Client: My target is an acyl-CoA thioester hydrolase from Opitutae: MIRSETDIRVRYAETDAMGFVHHANYLIWFELARIEMLDALDMPYQKMEEQGYLLPVLKAELNYKQAAYFDDRLKVFCYVKEKPKVRIVIEYEVFRGATMLCSGSTEHAFINREGQPVRPVKSVMESFAQAIDSN

The starting nanobody is: QVQLVESGGGLVQAGDSLRLSCAASGRTSDLSALGWFRQAPGKERERVASIILSLDLIDYADSVKGRFTISRDNAKRTLYLQMNTLKPEDTAVYYCAALTRDDRLYWGQGTQVTVSS

Modelled complex:
Amino acid sequence: MIRSETDIRVRYAETDAMGFVHHANYLIWFELARIEMLDALDMPYQKMEEQGYLLPVLKAELNYKQAAYFDDRLKVFCYVKEKPKVRIVIEYEVFRGATMLCSGSTEHAFINREGQPVRPVKSVMESFAQAIDSN
Amino acid sequence: QVQLVESGGGLVQAGDSLRLSCAASGRTSDLSALGWFRQAPGKERERVASIILSLDLIDYADSVKGRFTISRDNAKRTLYLQMNTLKPEDTAVYYCAALTRDDRLYWGQGTQVTVSS
């Protein structure tokens, strides 16, 4: 499987007046982790978009376990366990030290510029498959 | 507008228990979180325990886990903090806090807890 790790330091803009992180910010952290994973695979969003592919989020699921607070030091893990076809599922875990704060997933489609579901070009599919098989 | 009044503080010996209460009045139907904070002399105010209503979660500072329990009684509009096995390090002014969904934070005036060895 593909496994990626991103460090996050919680900022004031992500917290409410009581100092805890609004639950919507986890989706932004998932996105940061996903971007870093794709960069590491040499498939950044910008490169795919230049080639005529978009990778919109179709579905997100989050399970909140404990709160995050201003200035928390978090690790966001990103996993791809199954080889993608027209869709890709990405799983996430958010930790503060040994404590899991949240788990979740996002499901994405590969679409063309006209909004139609497509299989990505062979080179992209092989990059995902190779990365999944090598781990 | 939310008004908060703490009670139940006092002077106790190490190992004792205390129960703090926070009576809420005013527009309490629009709350997103409730909590207890404390401030020791010369230190910044710190979170002790909170109820995050939007996520249905209760969270504690590491220093109080297993000793303190936050709870509430909606019918009485009262937030509680049960403090067991008190230590001198728990000495502080304890504040009740309420957060509204439009991100306005209200504080009580505080209640002193002093734990002697």

How does it sit?

Consultant: Every structure and binding effect here is a prediction, since none of these binders has been made or tested. Numbering runs sequentially along each chain, without an antibody scheme.

The nanobody covers the target loop from Asp16 to Phe20, using Ala33 in CDR1, framework Phe37, Ile52 in CDR2, and Leu99, Asp103 and Leu105 in CDR3. CDR2 also reaches target His23 and the stretch from Tyr64 to Tyr69, where binder Arg47 and Asp59 hydrogen-bond to Tyr69. This design is the current lead until a variant beats it.

Client: The first trial puts valine in place of Ala97 and tyrosine in place of Leu105. In CDR3, Ala97 grazes target Met18 and Leu105 rests on target Ala17. Is binding better, worse or the same?

Consultant: Worse, by prediction, with no reliable placement on the target. Both side chains grow, so either might crowd the loop.

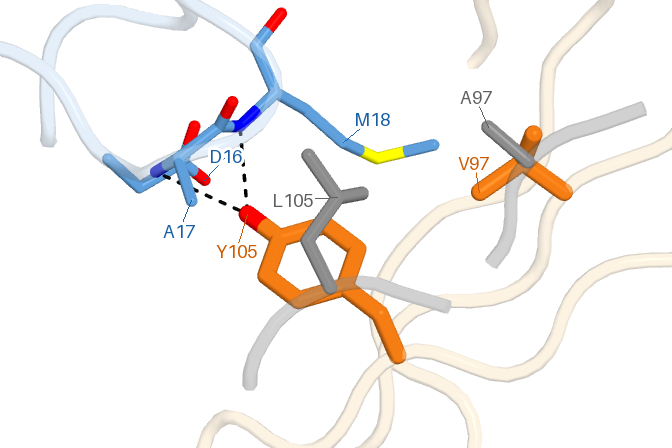
Tyrosine in place of Leu105 and valine in place of Ala97 beside target Asp16, Ala17 and Met18, with old side chains gray, new ones orange and target residues blue. The close-ups each come from a single predicted structure, whose polar contacts are dashed; a bond that most other predictions lack is treated as absent in the text.

Client: Does phenylalanine in place of Leu105 alone, against target Ala17, improve binding, or is it a liability?

Consultant: It's a predicted liability, and the binding mode becomes uncertain. Phenylalanine is still hydrophobic, so its broad, rigid ring may be the problem.

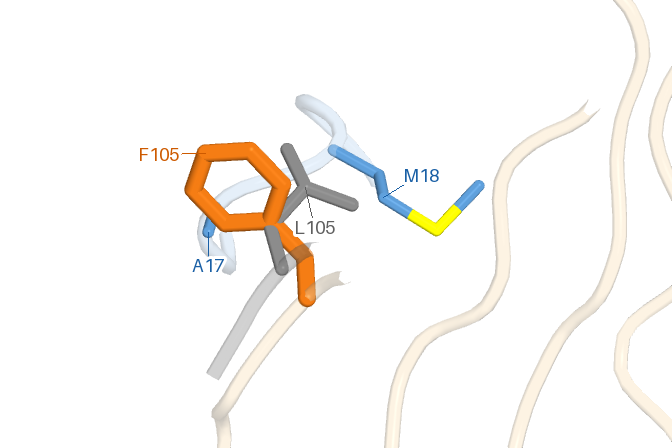
Phenylalanine in place of Leu105, with target Ala17 and Met18.

Client: Take asparagine in place of Leu55 with tyrosine in place of Leu99. Leu55, in CDR2, contacts target His23 and Tyr64; Leu99 covers target Asp16, Ala17 and Met18. Which binds more tightly, variant or current lead?

Consultant: The current lead is expected to. The variant finds no convincing fit, perhaps through lost hydrophobic contact at 55 or added bulk at 99.

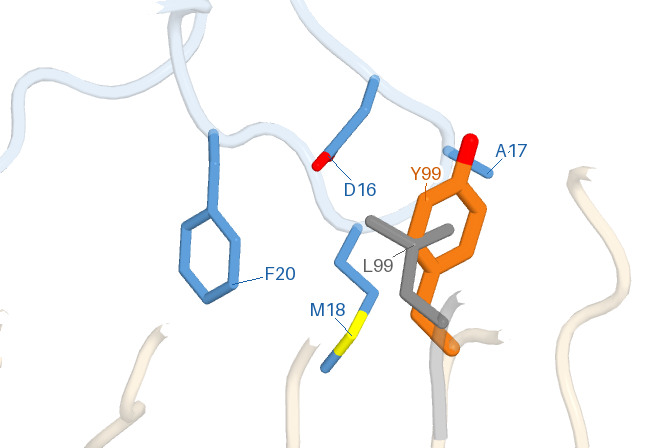
Tyrosine in place of Leu99, with target Asp16, Ala17, Met18 and Phe20.

Client: Next come tyrosine in place of Ala98, which brushes target Met18, and tyrosine in place of Asp103, which hydrogen-bonds to the target's Ala17 backbone near the like-charged Asp16. A better or worse binder?

Consultant: A worse one, as modelled, with no dependable pose. Any relief from repulsion may be outweighed by the added rings or by losing that hydrogen bond.

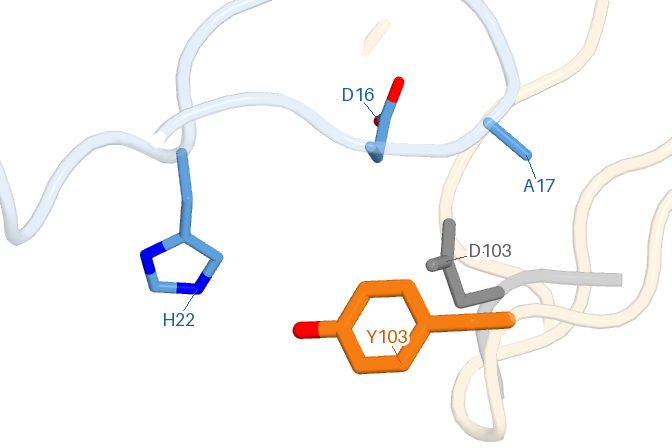
Tyrosine in place of Asp103, with target Asp16, Ala17 and His22.

Client: In CDR2, Ser50 just reaches target Tyr69, and Asp59 hydrogen-bonds to it. Do aspartate in place of Ser50 and histidine in place of Asp59 compromise binding?

Consultant: Yes, they are predicted to, and the placement is unresolved. Burying a charge at 50 could be costly, though histidine may share the blame.

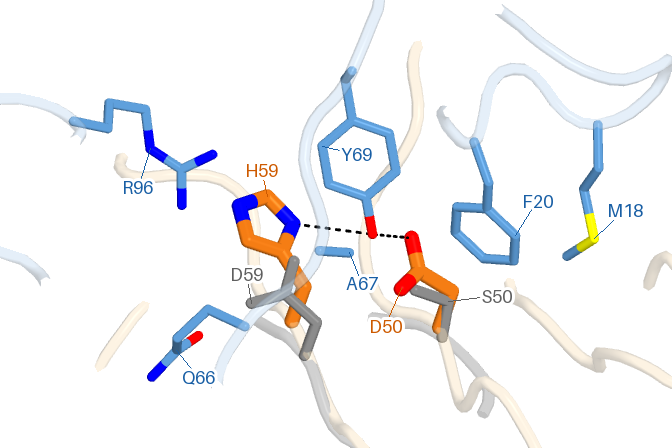
Histidine in place of Asp59 and aspartate in place of Ser50, with target Met18, Phe20 and Tyr69.

Client: Leu57, in CDR2, lies along target Tyr64, Lys65 and Gln66. With isoleucine in place of Leu57 and alanine in place of Leu99, over the target's Met18 loop, is binding better, worse or unchanged?

Consultant: The prediction is worse, without a trustworthy pose. Alanine probably leaves a gap, and isoleucine branches closer to the backbone, which may alter the fit.

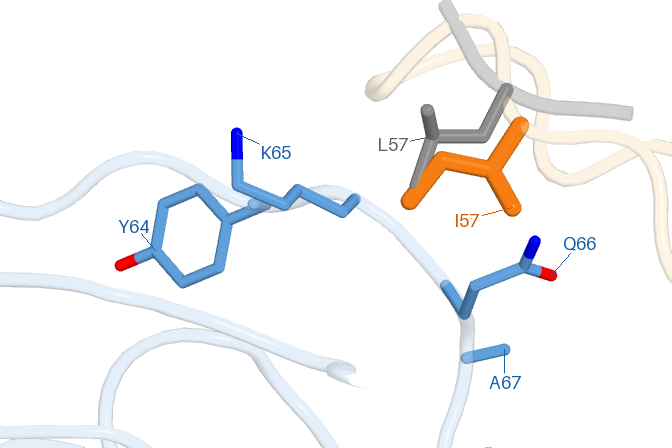
Isoleucine in place of Leu57, with target Tyr64, Lys65 and Gln66.

Client: Both Leu55 and Leu57 touch target Tyr64. Does glycine in place of Leu55, with isoleucine in place of Leu57, help or hurt?

Consultant: It is expected to hurt, and no clear arrangement emerges. Glycine removes a contacting side chain and may loosen CDR2, but isoleucine's share remains unknown.

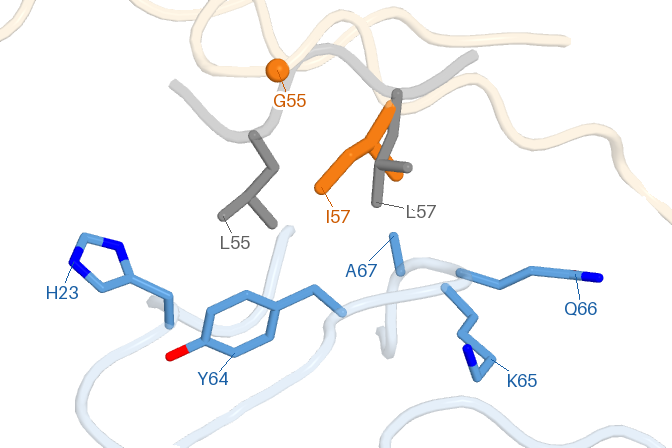
Isoleucine in place of Leu57 and glycine in place of Leu55, with target His23, Tyr64 and Gln66.

Client: Consider glutamate in place of Ala33, which touches target Met18 and Phe20, with valine in place of Asp59, the partner of target Tyr69. Which binds more tightly, this or the current lead?

Consultant: This variant, by prediction, so it becomes the current lead. Glu33 keeps the Met18 contact but leaves Phe20 and sits near the target's like-charged Asp16. Val59 trades Tyr69 for Phe20, and binder Arg47 gains a hydrogen bond to the target's Met18 backbone. That bond and valine's hydrophobic contact may outweigh the repulsion, though neither substitution can be credited alone.

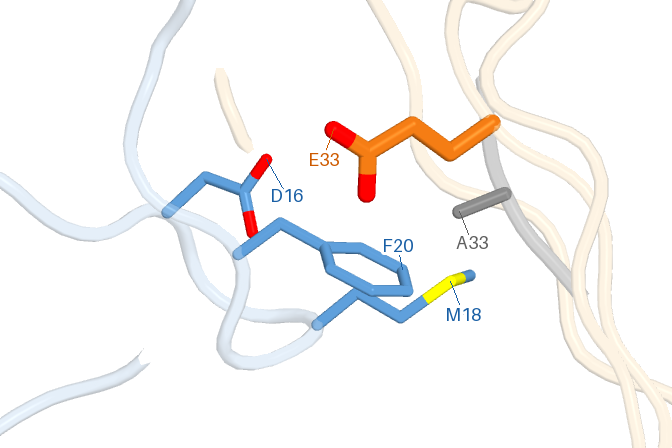
Glutamate in place of Ala33, with target Asp16, Met18 and Phe20.

Client: Leu57 now rests on target Lys65 and Gln66. Does histidine in place of Leu57 make a better or worse binder?

Consultant: A far worse one, in the prediction, with no settled position. A polar ring probably cannot lie along that surface as leucine does.

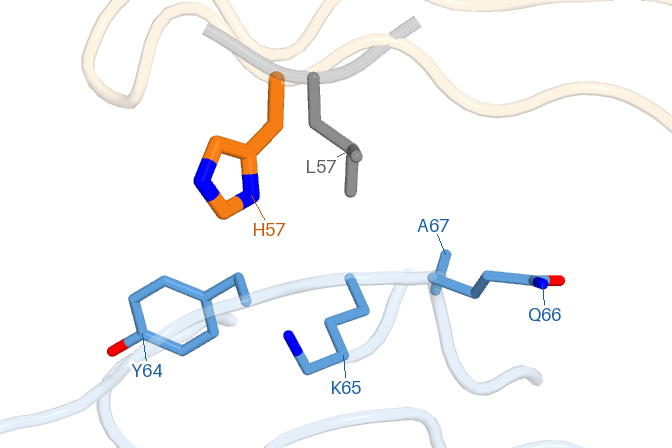
Histidine in place of Leu57, with target Tyr64, Lys65 and Gln66.

Client: Asp103 still sits near target Asp16 and bonds to the Ala17 backbone. Does leucine in place of Asp103 compromise binding?

Consultant: Yes, predicted binding falls sharply, and the pose becomes unreliable. Leucine's side chain cannot hydrogen-bond, which suggests that bond matters more than the nearby like charge.

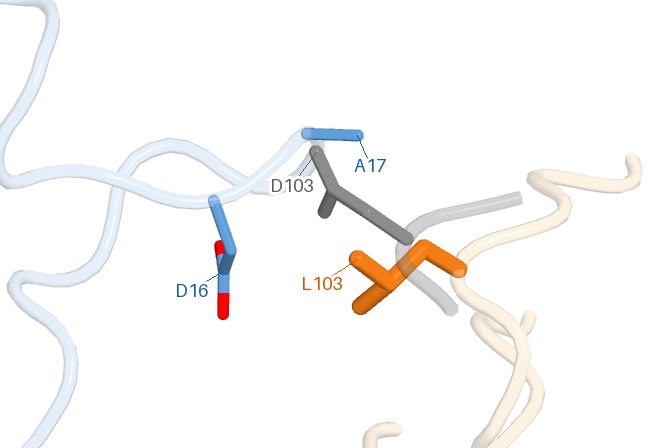
Leucine in place of Asp103, with target Asp16 and Ala17.

Client: With glycine in place of Leu105, the neighbor of target Ala17, is binding better, worse or the same?

Consultant: Far worse, as computed, and no convincing complex forms. Since aromatic rings also fare poorly, this spot seems to need something about leucine's size.

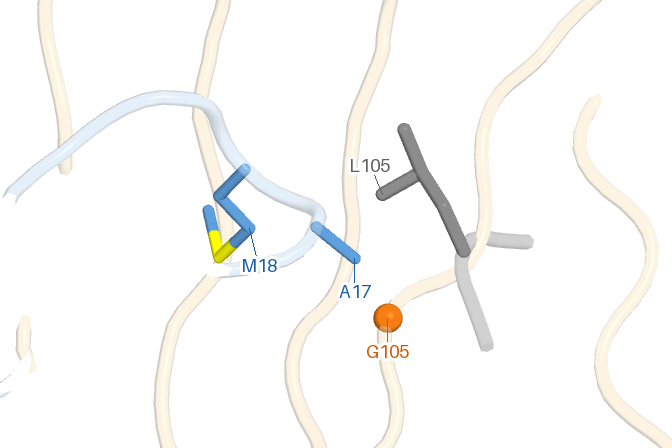
Glycine in place of Leu105, with target Ala17 and Met18.

Client: Now aspartate in place of Ala97, at the edge of target Met18, and threonine in place of Asp103, beside target Asp16 and Ala17. Improvement or liability?

Consultant: A large predicted liability, leaving the orientation in doubt. Threonine may not reproduce aspartate's backbone bond, and position 97 may not tolerate a charge.

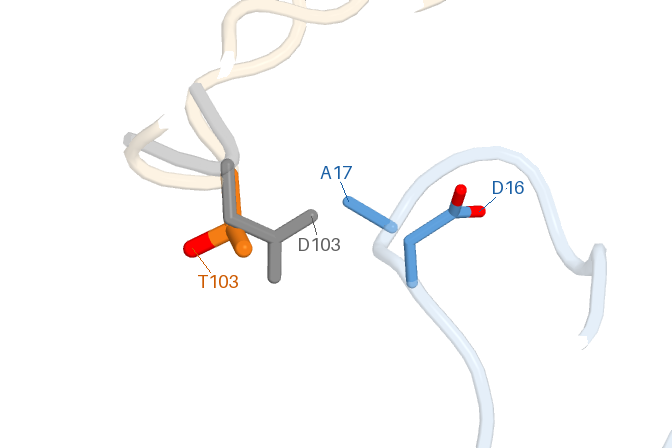
Threonine in place of Asp103, laid onto the earlier design's pose, with target Asp16 and Ala17.

Client: Ile52 leans on target Phe20, and Leu99 on the loop around target Met18. Which binds more tightly, the current lead or a variant with leucine in place of Ile52 and alanine in place of Leu99?

Consultant: The current lead, by a wide predicted margin; the variant has no credible placement. Both trials with alanine at 99 lose, hinting at lost packing, but each includes another substitution.

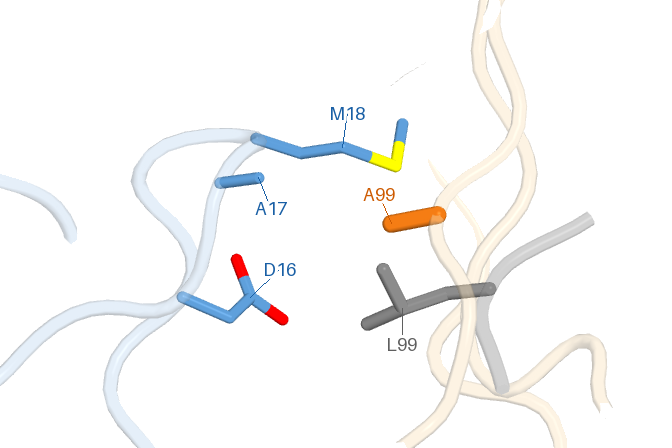
Alanine in place of Leu99, with target Asp16, Ala17 and Met18.

Client: Take phenylalanine in place of Leu55, against target His23 and Tyr64, with tyrosine in place of Leu99, against target Asp16 to Met18. Is that a better or worse binder?

Consultant: It is modelled as far worse, with no well-defined fit. Either ring could be too bulky where leucine sits.

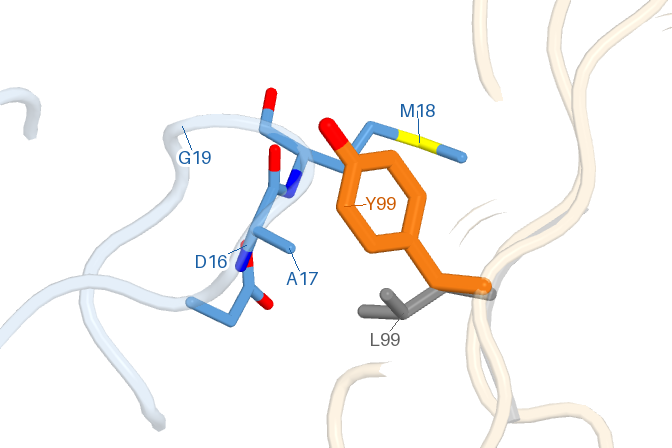
Tyrosine in place of Leu99, laid onto the earlier design's pose, with target Asp16, Ala17 and Met18.

Client: Glu33 touches target Met18 near the negative Asp16. Does arginine in place of Glu33 compromise binding?

Consultant: Yes, severely, according to the prediction, and the pose is doubtful. Opposite charges ought to attract, so charge pairing with Asp16 doesn't explain this. Arginine may simply be too large here.

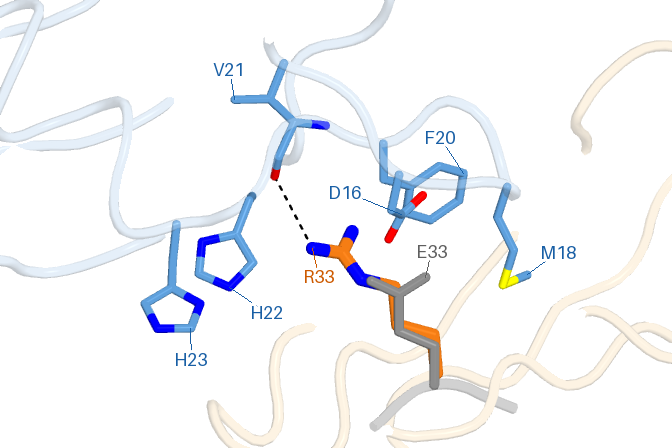
Arginine in place of Glu33, with target Asp16, Met18, Phe20 and His22.

Client: With methionine in place of Leu55, which contacts target His23 and Tyr64, is binding better, worse or the same?

Consultant: Better, as predicted, making this the current lead. Met55 keeps both contacts and also reaches target Tyr26. Its longer, flexible, unbranched side chain probably fits among those rings more easily.

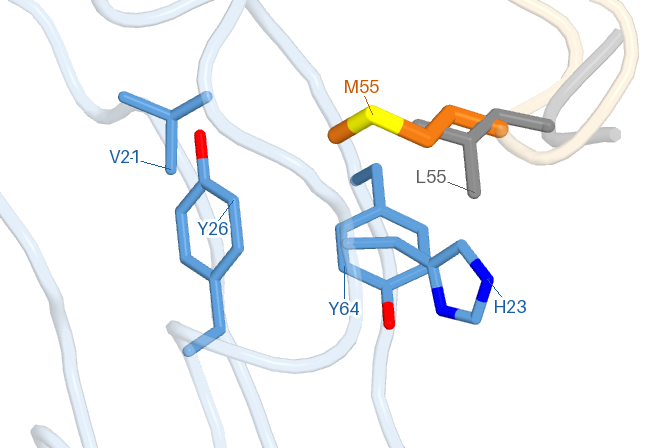
Methionine in place of Leu55, with target His23, Tyr26 and Tyr64.

Client: In CDR2, Ser50 now touches target Phe20, and Ser54 skims target His23. Do valine in place of Ser50 and glutamate in place of Ser54 help or hurt?

Consultant: They are predicted to help, and both carry into the current lead. Val50 contacts Met18 as well as Phe20, while Glu54 rests against His23 and hydrogen-bonds to it. Binder Leu99 loses target Ala17, and binder Asp103 no longer sits close enough to target Asp16 to count as a charge conflict. Better hydrophobic cover and the new bond could both contribute.

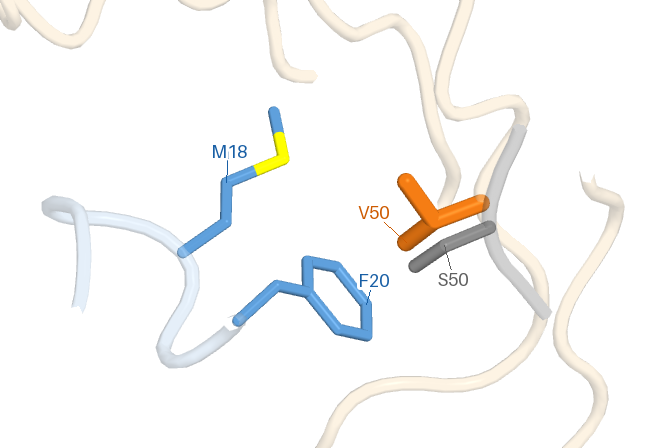
Valine in place of Ser50, with target Met18 and Phe20.

Client: Val50 covers target Met18 and Phe20, and Leu105 touches target Ala17 and Met18. With threonine in place of Val50 and asparagine in place of Leu105, which binds more tightly, variant or current lead?

Consultant: The current lead is expected to, by far, and the variant cannot be placed with confidence. Both substitutions roughly preserve size but put polar groups against a hydrophobic patch, the likely cost.

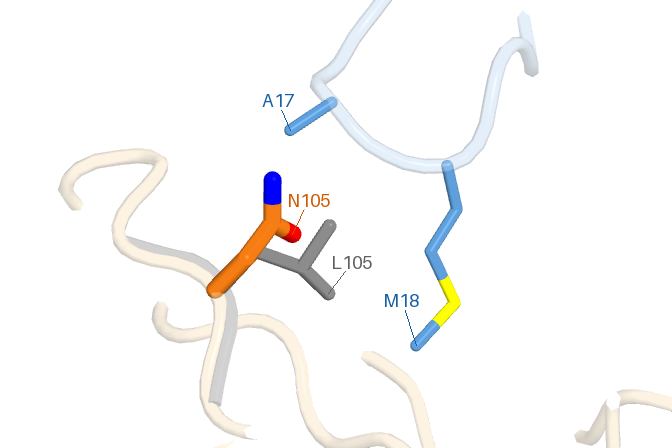
Asparagine in place of Leu105, laid onto the earlier design's pose, with target Ala17 and Met18.

Client: Which design is best overall?

Consultant: The one carrying Glu33, Val50, Glu54, Met55 and Val59. It is predicted to bind far better than the start, although its interface is only moderately certain. Its sequence is: QVQLVESGGGLVQAGDSLRLSCAASGRTSDLSELGWFRQAPGKERERVAVIILEMDLIVYADSVKGRFTISRDNAKRTLYLQMNTLKPEDTAVYYCAALTRDDRLYWGQGTQVTVSS

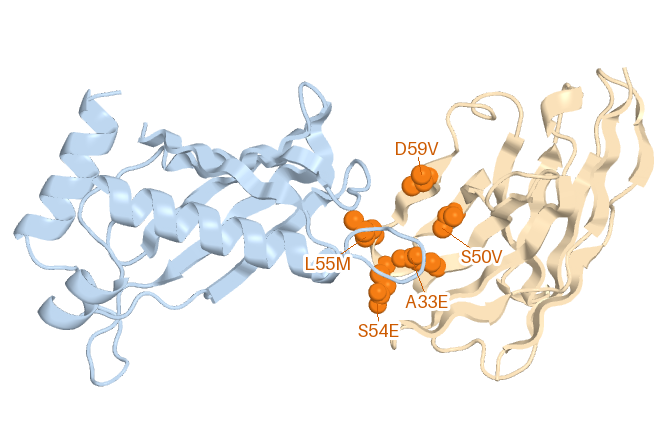
The whole final complex, with the target pale blue, the binder pale orange and side chains that differ from the start as orange spheres.

Client: What does this target want from a binder?

Consultant: The predictions favor hydrophobic cover for target Met18 and Phe20, supplied by binder Phe37, Val50, Ile52, Val59, Leu99 and Leu105. They also favor flexible methionine at 55 among target His23, Tyr26 and Tyr64, and leucine at 57 along target Tyr64 to Gln66.

Hydrogen bonds complete the modelled interface: binder Arg47 to the target's Met18 backbone, Asp103 to its Ala17 backbone, and Glu54 to its His23.

The predictions argue against aromatic rings or glycine at 105, histidine at 57, and removing the acids at 33 and 103 merely because target Asp16 is nearby. On weaker evidence from paired substitutions, they also disfavor alanine or tyrosine at 99 and polar side chains at 50.